# Nanobody mutants at a bacterial thioredoxin interface

The target is a bacterial thioredoxin: MAESANVITLTDDNFEDEVIGADQPVLVDFWATWCGPCRQIAPIVEELADEYEGQAKIGKVDVDENPQTAQEYGVRSIPTLLFFKDGEAKEQVVGAAGKQPLKENLEALLGQPA

The starting binder is a nanobody: DVQLVESGGGLVQAGGSLRLSCAASGFTGIVAAVYWGRQAPGKGREWVSGILRSGGSTLYASSVKGRFTISRDNAKNTLYLQMNNLKPEDTALYYCARRTYYEDGVKAEFEYHWGQGTQVTVSS

In silico complex, binder last:
């Protein structure tokens, strides 16, 4: 399935540089191709990536292809959305969610340290 | 219901080769994804390699890329790990695993099921 150009493909090899080393907040969507609820929220993740271009990074981790990252953050349920700032996971949403709760978490991180 | 039995471990000199096998029983098809992992003395379990989906996409940990090759024989329900240019740091108990999952419309939960393991010891 084609993704928005603004959604970053995250892997075991690039996660440190793209997420931990990022200067912006990062939303990380842990997913798998066989996961129905993951596909339900994919359009929302793509919309957020477009809306927050230049303000926050949006990335996806396929848990089948990247088991080390999934294990590191204890991901055993998908979708799991982790919200990073300054190299630390600050918030977590488990399961298919609407756009508004995800936006609120991103806006909170963008408002720090106001 | 699915049983995974590893074999092919042993003692080998550094620079040598071993081929591990993982025989699957208790099901009649190819699992969607199968993995090799290992646990070295004093360390946690580490992912080594995997074959993803029935299409054969492969995954390797950076520490083994170029040295290890995963493959499978669908007719025999057997997964293989060819290990070349072995190093002392490759010494570990090697496991194969399969994944199960459950989905409830809001989320999916998944769990890995590991075999008992086969010991690989690489002497310098």
């Amino acid at each position: 399935m084609a993704e928005s150009a603004n959604v970053i493909t995250l892997t075991d090899d690039n996660f440190e540089d793209e997420v931990i080393g990022a200067d912006q907040p990062v939303l990380v969507d842990f997913w798998a191709t066989w996961c129905g609820p993951c596909r339900q929220i994919a359009p929302i993740v793509e919309e957020l990536a477009d809306e927050y271009e230049g303000q926050a990074k949006i990335g996806k981790v396929d848990v089948d292809e990247n088991p080390q990252t999934a294990q590191e953050y204890g991901v055993r349920s998908i979708p799991t959305l982790l919200f990073f700032k300054d190299g630390e996971a600050k918030e977590q949403v488990v399961g298919a969610a609407g756009k508004q709760p995800l936006k609120e978490n991103l806006e909170a991180l963008l408002g720090q340290p106001a | 219901d699915v049983q995974l039995v590893e074999s092919g471990g042993g003692l080998v000199q550094a620079g040598g080769s071993l081929r591990l096998s993982c025989a699957a029983s208790g099901f009649t098809g190819i699992v969607a994804a199968v993995y090799w992992g290992r646990q070295a003395p004093g360390k946690g379990r580490e992912w080594v390699s995997g074959i993803l989906r029935s299409g054969g996409s492969t995954l390797y940990a950076s520490s083994v890329k170029g040295r290890f090759t995963i493959s499978r024989d669908n007719a025999k329900n057997t997964l293989y790990l060819q290990m070349n240019n072995l190093k002392p740091e490759d010494t570990a108990l090697y496991y194969c695993a399969r994944r199960t999952y459950y989905e409830d419309g809001v989320k999916a939960e998944f769990e890995y099921h590991w075999g008992q393991g086969t010991q690989v010891t690489v002497s310098s």

The site centers on target Trp34 and the neighboring loop residues Val63, Val75, Arg76 and Ile78. Target Asp64 and Glu65 form an acidic flank leading to a helix bearing Pro67, Gln68 and Gln71, while Gly36, Pro37, Gly95 and Ala96 form another flank.

All structures and outcomes here are computed, and none is confirmed by experiment. Numbering is sequential along each chain and follows no antibody scheme. Each mutant is made from and compared with the working design, the best sequence so far.

## 1. G105F

Binder Gly105, in CDR3, only grazes target Pro37 and Gln40. Introducing G105F is predicted to raise binding, and the mutant becomes the working design. Phe105 remains just as marginal a contact, and binder Glu103 stops resting against target Pro37, so the contacts do not explain the gain.

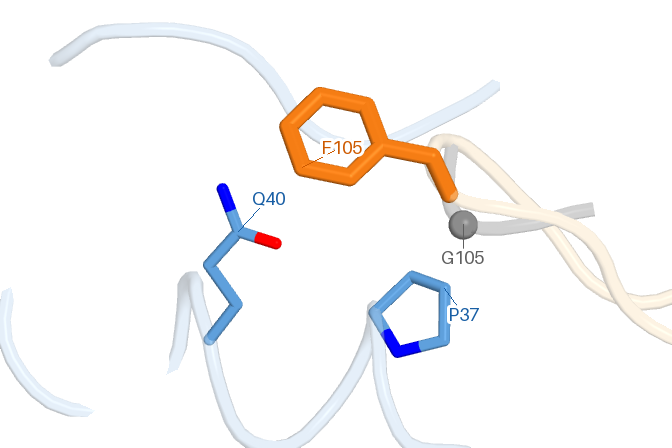
G105F beside target Pro37 and Gln40, with the old residue gray, the new side chain orange and target residues blue. Dashes in these pictures mark polar contacts in a single prediction; the text follows the consensus of the predictions, so the two can differ.

## 2. Y35N, V106I, A108L

Binder Tyr35, in CDR1, hydrogen-bonds to the target Asp64 backbone and touches Pro67. In CDR3, Val106 and Ala108 lie against target Gly95 and Trp34 and form backbone hydrogen bonds with Ala96 and Ile78, respectively. What these mutations do to predicted binding is weaken it greatly, and they are dropped. No reliable pose emerges. Lost hydrogen bonding or crowding could be responsible, but no mutation is isolated.

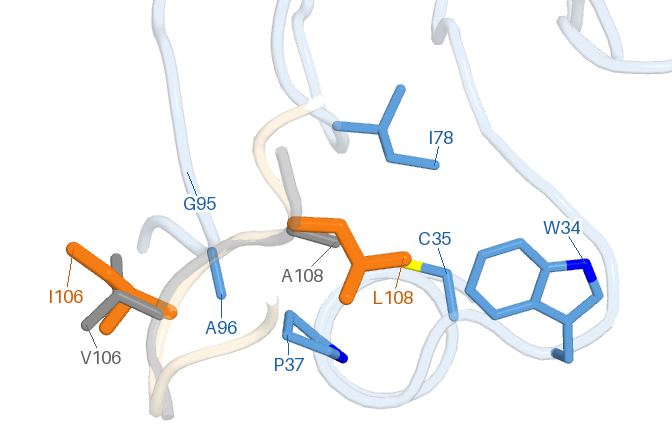
A108L and V106I with target Trp34, Ile78, Gly95 and Ala96.

## 3. K107I

Binder Lys107, in CDR3, brushes target Pro37, Ser77, Ile78, Pro79, Val94 and Gly95. If K107I is made, binding is expected to be comparable, so lysine stays. Isoleucine settles against target Ser77, Val94 and Gly95, but this closer packing apparently adds little.

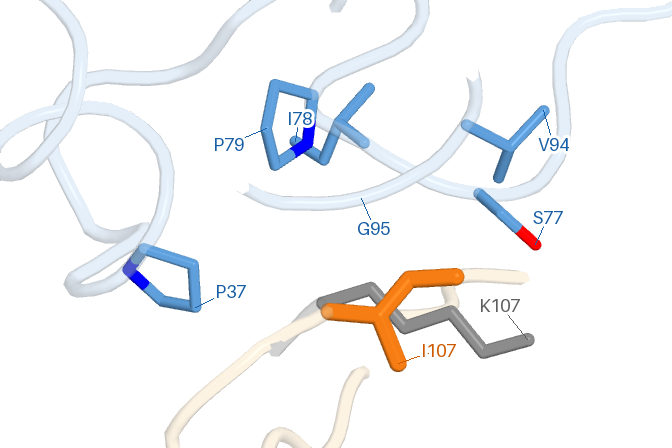
K107I with target Ser77, Val94 and Gly95.

## 4. Y35F, Y101F, F110L

Binder Tyr35 meets target Asp64 and Pro67, and CDR3 Tyr101 rests on target Trp34. Phe110, also in CDR3, sits among target Trp34, Val63, Val75, Arg76 and Ile78. This variant is predicted to lose much affinity and is set aside.

Phe35, lacking the hydroxyl, has no lasting contact, while Phe101 still meets target Trp34. Leu110 keeps target Trp34 and Arg76, including a backbone bond to the latter, but loses Val63, Val75 and Ile78. Framework contacts from Trp47 to target Gln68 and Gln71 and from Lys65 to target Asp13 also disappear. Any of these losses could contribute.

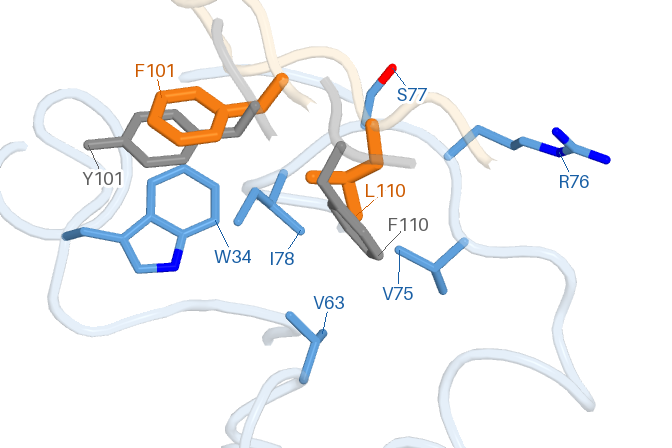
F110L and Y101F with target Trp34, Val63, Val75, Arg76 and Ile78.

## 5. A33K, Y35F, Y101W

Binder Ala33, in CDR1, has no consistent partner, whereas Tyr35 engages target Asp64 and Pro67, and Tyr101 meets target Trp34. Compared with the working design, these mutations produce far looser predicted binding and are not kept. The binder cannot be placed with confidence. Added bulk or the missing Tyr35 hydroxyl may be the cause.

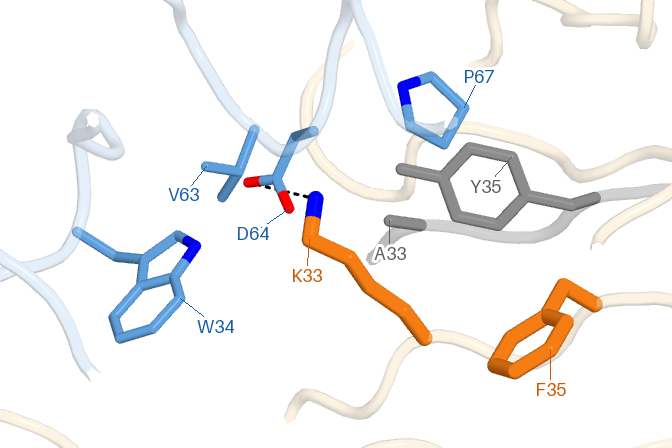
Y35F and A33K with target Trp34, Val63, Asp64 and Pro67.

## 6. Y101L

The ring of binder Tyr101 lies against target Trp34. Carrying Y101L, the binder is expected to attach far less firmly, so tyrosine stays. Leucine still reaches Trp34, and binder Glu103 regains target Pro37. However, binder Tyr35 loses its bond to target Asp64, Leu52 leaves target Glu65, and Lys65 parts from target Asp13. A flat aromatic ring may seat the binder on the tryptophan better than a branched chain does.

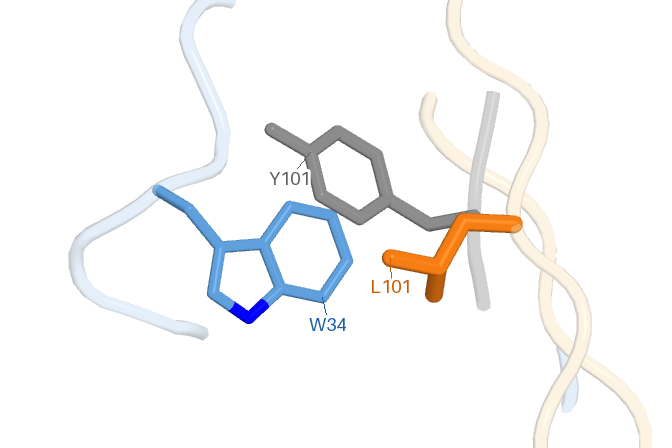
Y101L with target Trp34.

## 7. Y35K, E103Y, A108W

Binder Tyr35, CDR3 Glu103 and Ala108 hydrogen-bond to the target backbone at Asp64, Gly36 and Ile78, respectively, and Ala108 also touches target Trp34. Introducing these mutations is predicted to lower binding sharply, and the working design stands. The pose is unresolved. Like leucine, tryptophan may be too large for position 108, although neither is tested alone.

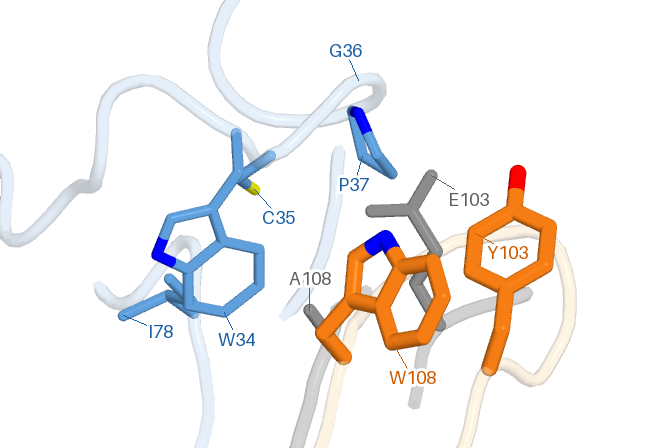
A108W and E103Y with target Trp34, Gly36, Pro37 and Ile78.

## 8. F110Y

Binder Phe110 occupies the largely nonpolar patch of target Trp34, Val63, Val75, Arg76 and Ile78. If F110Y is made, modelled binding is far poorer, so phenylalanine stays. No dependable pose is available to show why. One possibility is that this version of the binder cannot accommodate a polar hydroxyl in the patch.

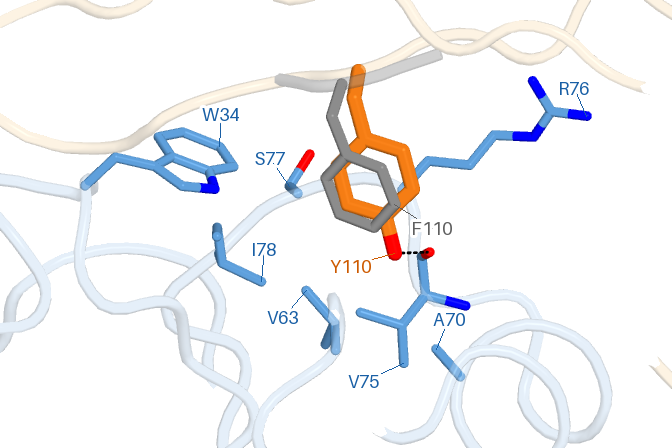
F110Y with target Trp34, Val63, Ala70, Val75 and Arg76.

## 9. E103Y, F105T, F110W

Binder Glu103 bonds to the target Gly36 backbone, Phe105 skims target Pro37 and Gln40, and Phe110 covers the nonpolar patch. The variant is expected to lose a great deal of affinity and is discarded. Its placement is uncertain. Tryptophan could overfill the patch, but the other mutations may contribute.

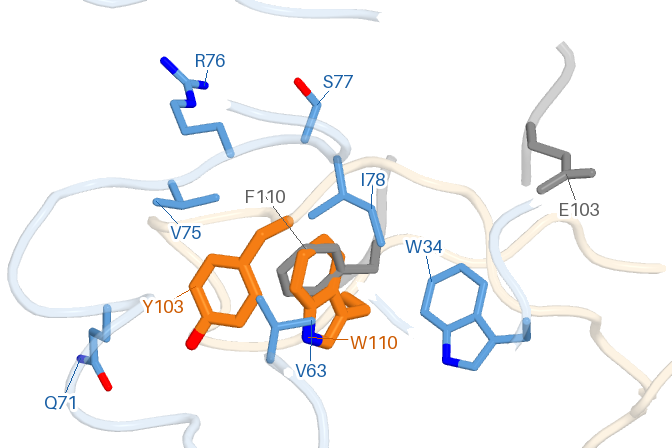
F110W and E103Y with target Trp34, Val63, Gln71, Val75 and Arg76.

## 10. Y101V

Binder Tyr101 provides aromatic contact with target Trp34. What Y101V does to computed binding is weaken it, and it is not retained. Valine still touches Trp34 and binder Glu103 gains target Pro37, but binder Phe110 loses Trp34 and the salt bridge from Lys65 to target Asp13 breaks. This again suggests a preference for a ring, though it is unclear why valine costs less than leucine.

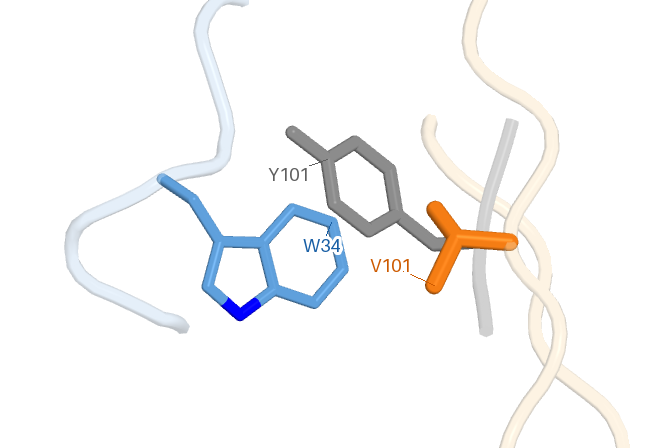
Y101V with target Trp34.

## 11. R99Y

Binder Arg99, in CDR3, lies along target Trp34 and forms a salt bridge with Asp64. Compared with the working design, R99Y produces looser predicted binding, so arginine stays. Tyrosine keeps the Trp34 contact and hydrogen-bonds to Asp64, probably a poor substitute for charge pairing. Elsewhere, binder Phe110 trades target Trp34 for Ser77, Glu103 gains target Pro37, and Lys65 loses target Asp13.

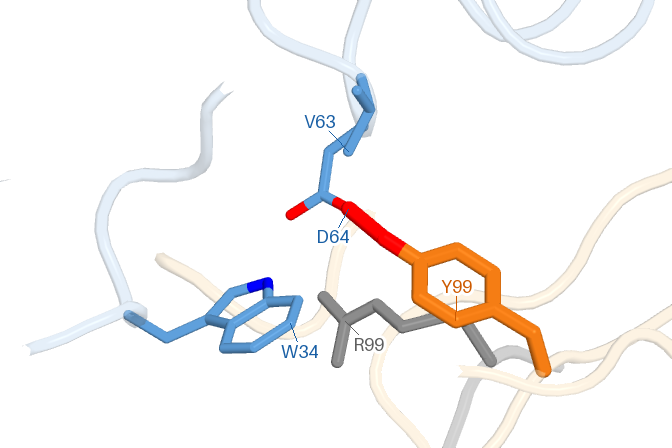
R99Y with target Trp34, Val63 and Asp64.

## 12. G29F, A33V, F105G

Binder Gly29 and Ala33, in CDR1, make no sustained target contact, and Phe105 lightly touches target Pro37 and Gln40. Carrying these mutations, the binder is predicted to attach more firmly, and it becomes the working design.

Phe29 stays clear of the target, Val33 just reaches target Asp64, and the restored Gly105 remains marginal. Binder Val106 no longer rests on target Gly95. These contacts do not account for the gain. The larger CDR1 residues might steady their loop, but no single mutation can be credited.

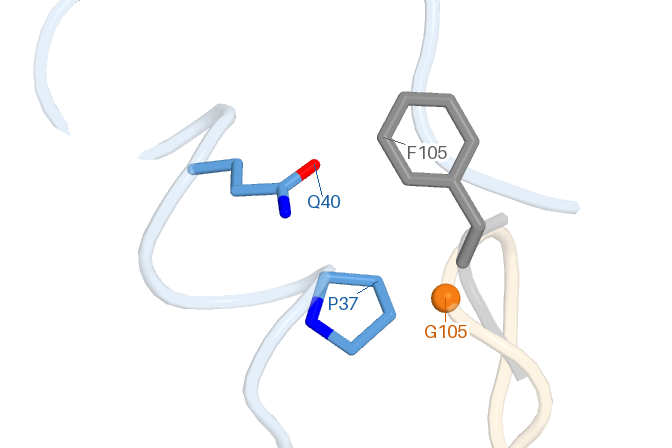
F105G with target Pro37 and Gln40.

## 13. F110D

Binder Phe110 now contacts target Trp34, Val63, Val75 and Arg76, with a backbone bond to Arg76. Introducing F110D is predicted to lower binding severely, and it is rejected. No trustworthy pose results. Aspartate probably both forfeits the ring's packing and brings a charge to a nonpolar surface.

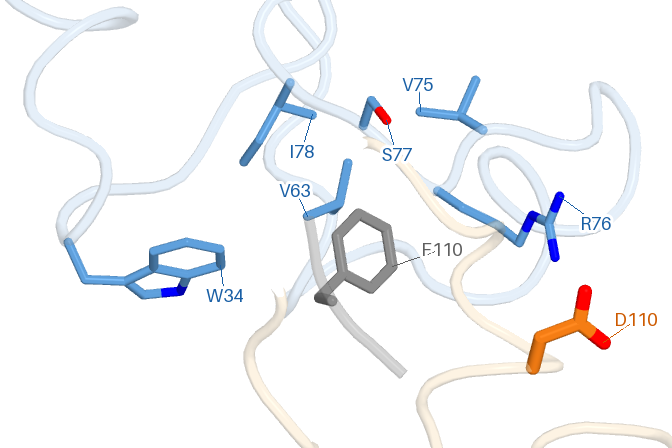
F110D, laid onto the earlier design's pose, with target Trp34, Val63, Val75 and Arg76.

## 14. F110Y

Binder Phe110 occupies the same patch as before mutant 8, but the working design now carries Phe29, Val33 and Gly105. If F110Y is made here, predicted binding is comparable, and phenylalanine stays. Tyrosine preserves the contacts and adds a hydrogen bond to the target Val75 backbone, which may just repay the cost of burying its hydroxyl. The contrast with mutant 8 suggests that tolerance depends on the rest of the binder.

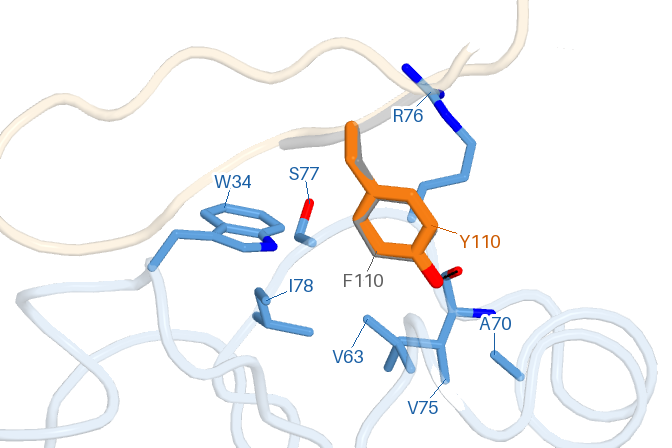
F110Y with target Trp34, Val63, Ala70, Val75 and Arg76.

## 15. V34M

Binder Val34, in CDR1, has no regular contact with the target. The V34M variant is expected to keep roughly the affinity of the working design and is not adopted. Methionine also stays out of the interface, which probably explains the tolerance, although a backbone hydrogen bond between binder Trp47 and target Gln68 is lost.

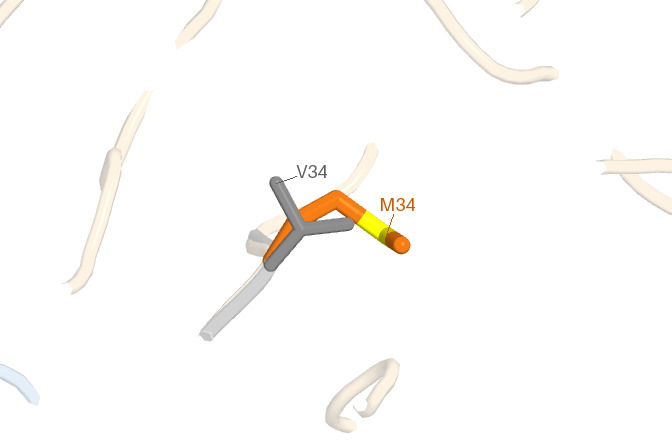
V34M, with no target residue near enough to draw.

## 16. L59A

Binder Leu59, in CDR2, leans on target Glu65. Compared with the working design, L59A produces much looser predicted binding, so leucine stays. Alanine makes no lasting contact and is probably too short to reach the nonpolar stem of the glutamate side chain.

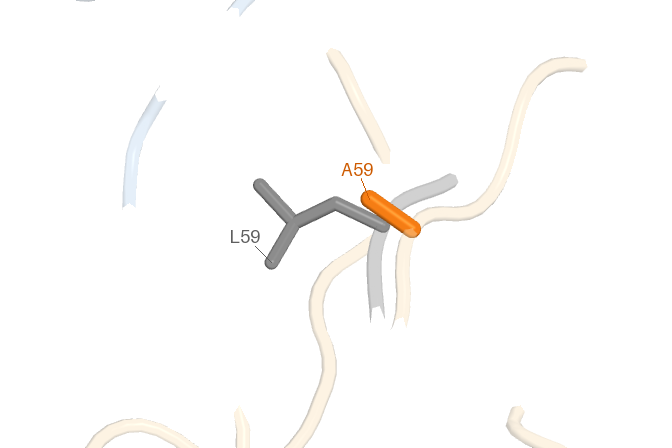
L59A, with the old binder laid onto the new pose and no target residue near enough to draw.

## Final design and target preferences

The best design overall is mutant 12: DVQLVESGGGLVQAGGSLRLSCAASGFTFIVAVVYWGRQAPGKGREWVSGILRSGGSTLYASSVKGRFTISRDNAKNTLYLQMNNLKPEDTALYYCARRTYYEDGVKAEFEYHWGQGTQVTVSS

It differs from the start only by G29F and A33V and is predicted to bind far better, with moderate confidence in the modelled interface.

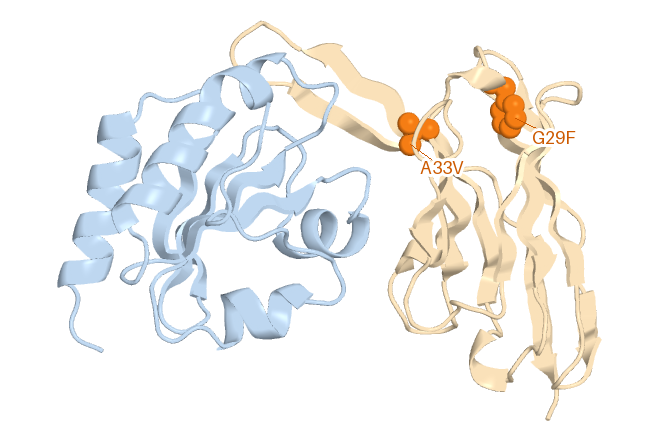
The final complex, with the target pale blue, the binder pale orange and the G29F and A33V side chains as orange spheres.

The predictions favor a CDR3 that surrounds target Trp34. Binder position 99 is best served by arginine, which also pairs with target Asp64, and position 101 by aromatic tyrosine. Position 110 favors phenylalanine on the nonpolar patch, with tyrosine tolerated only in the final background. Binder Val106, Ala108 and Phe110 fasten the loop through backbone hydrogen bonds.

Around this core, the predictions favor the reach of Leu59 toward target Glu65, and Phe29 and Val33 as a pair despite their scant contact. The modelled interface also retains binder Tyr35 on the target Asp64 backbone, Leu52 on the acidic flank, Trp47 on the helix and Lys65 opposite target Asp13.

The predictions disfavor leucine or valine at 101, aspartate at 110, tyrosine at 99 and alanine at 59. Replacing Tyr35 or Glu103, enlarging Ala108, or placing leucine or tryptophan at 110 also looks risky, although that evidence comes only from combined mutations.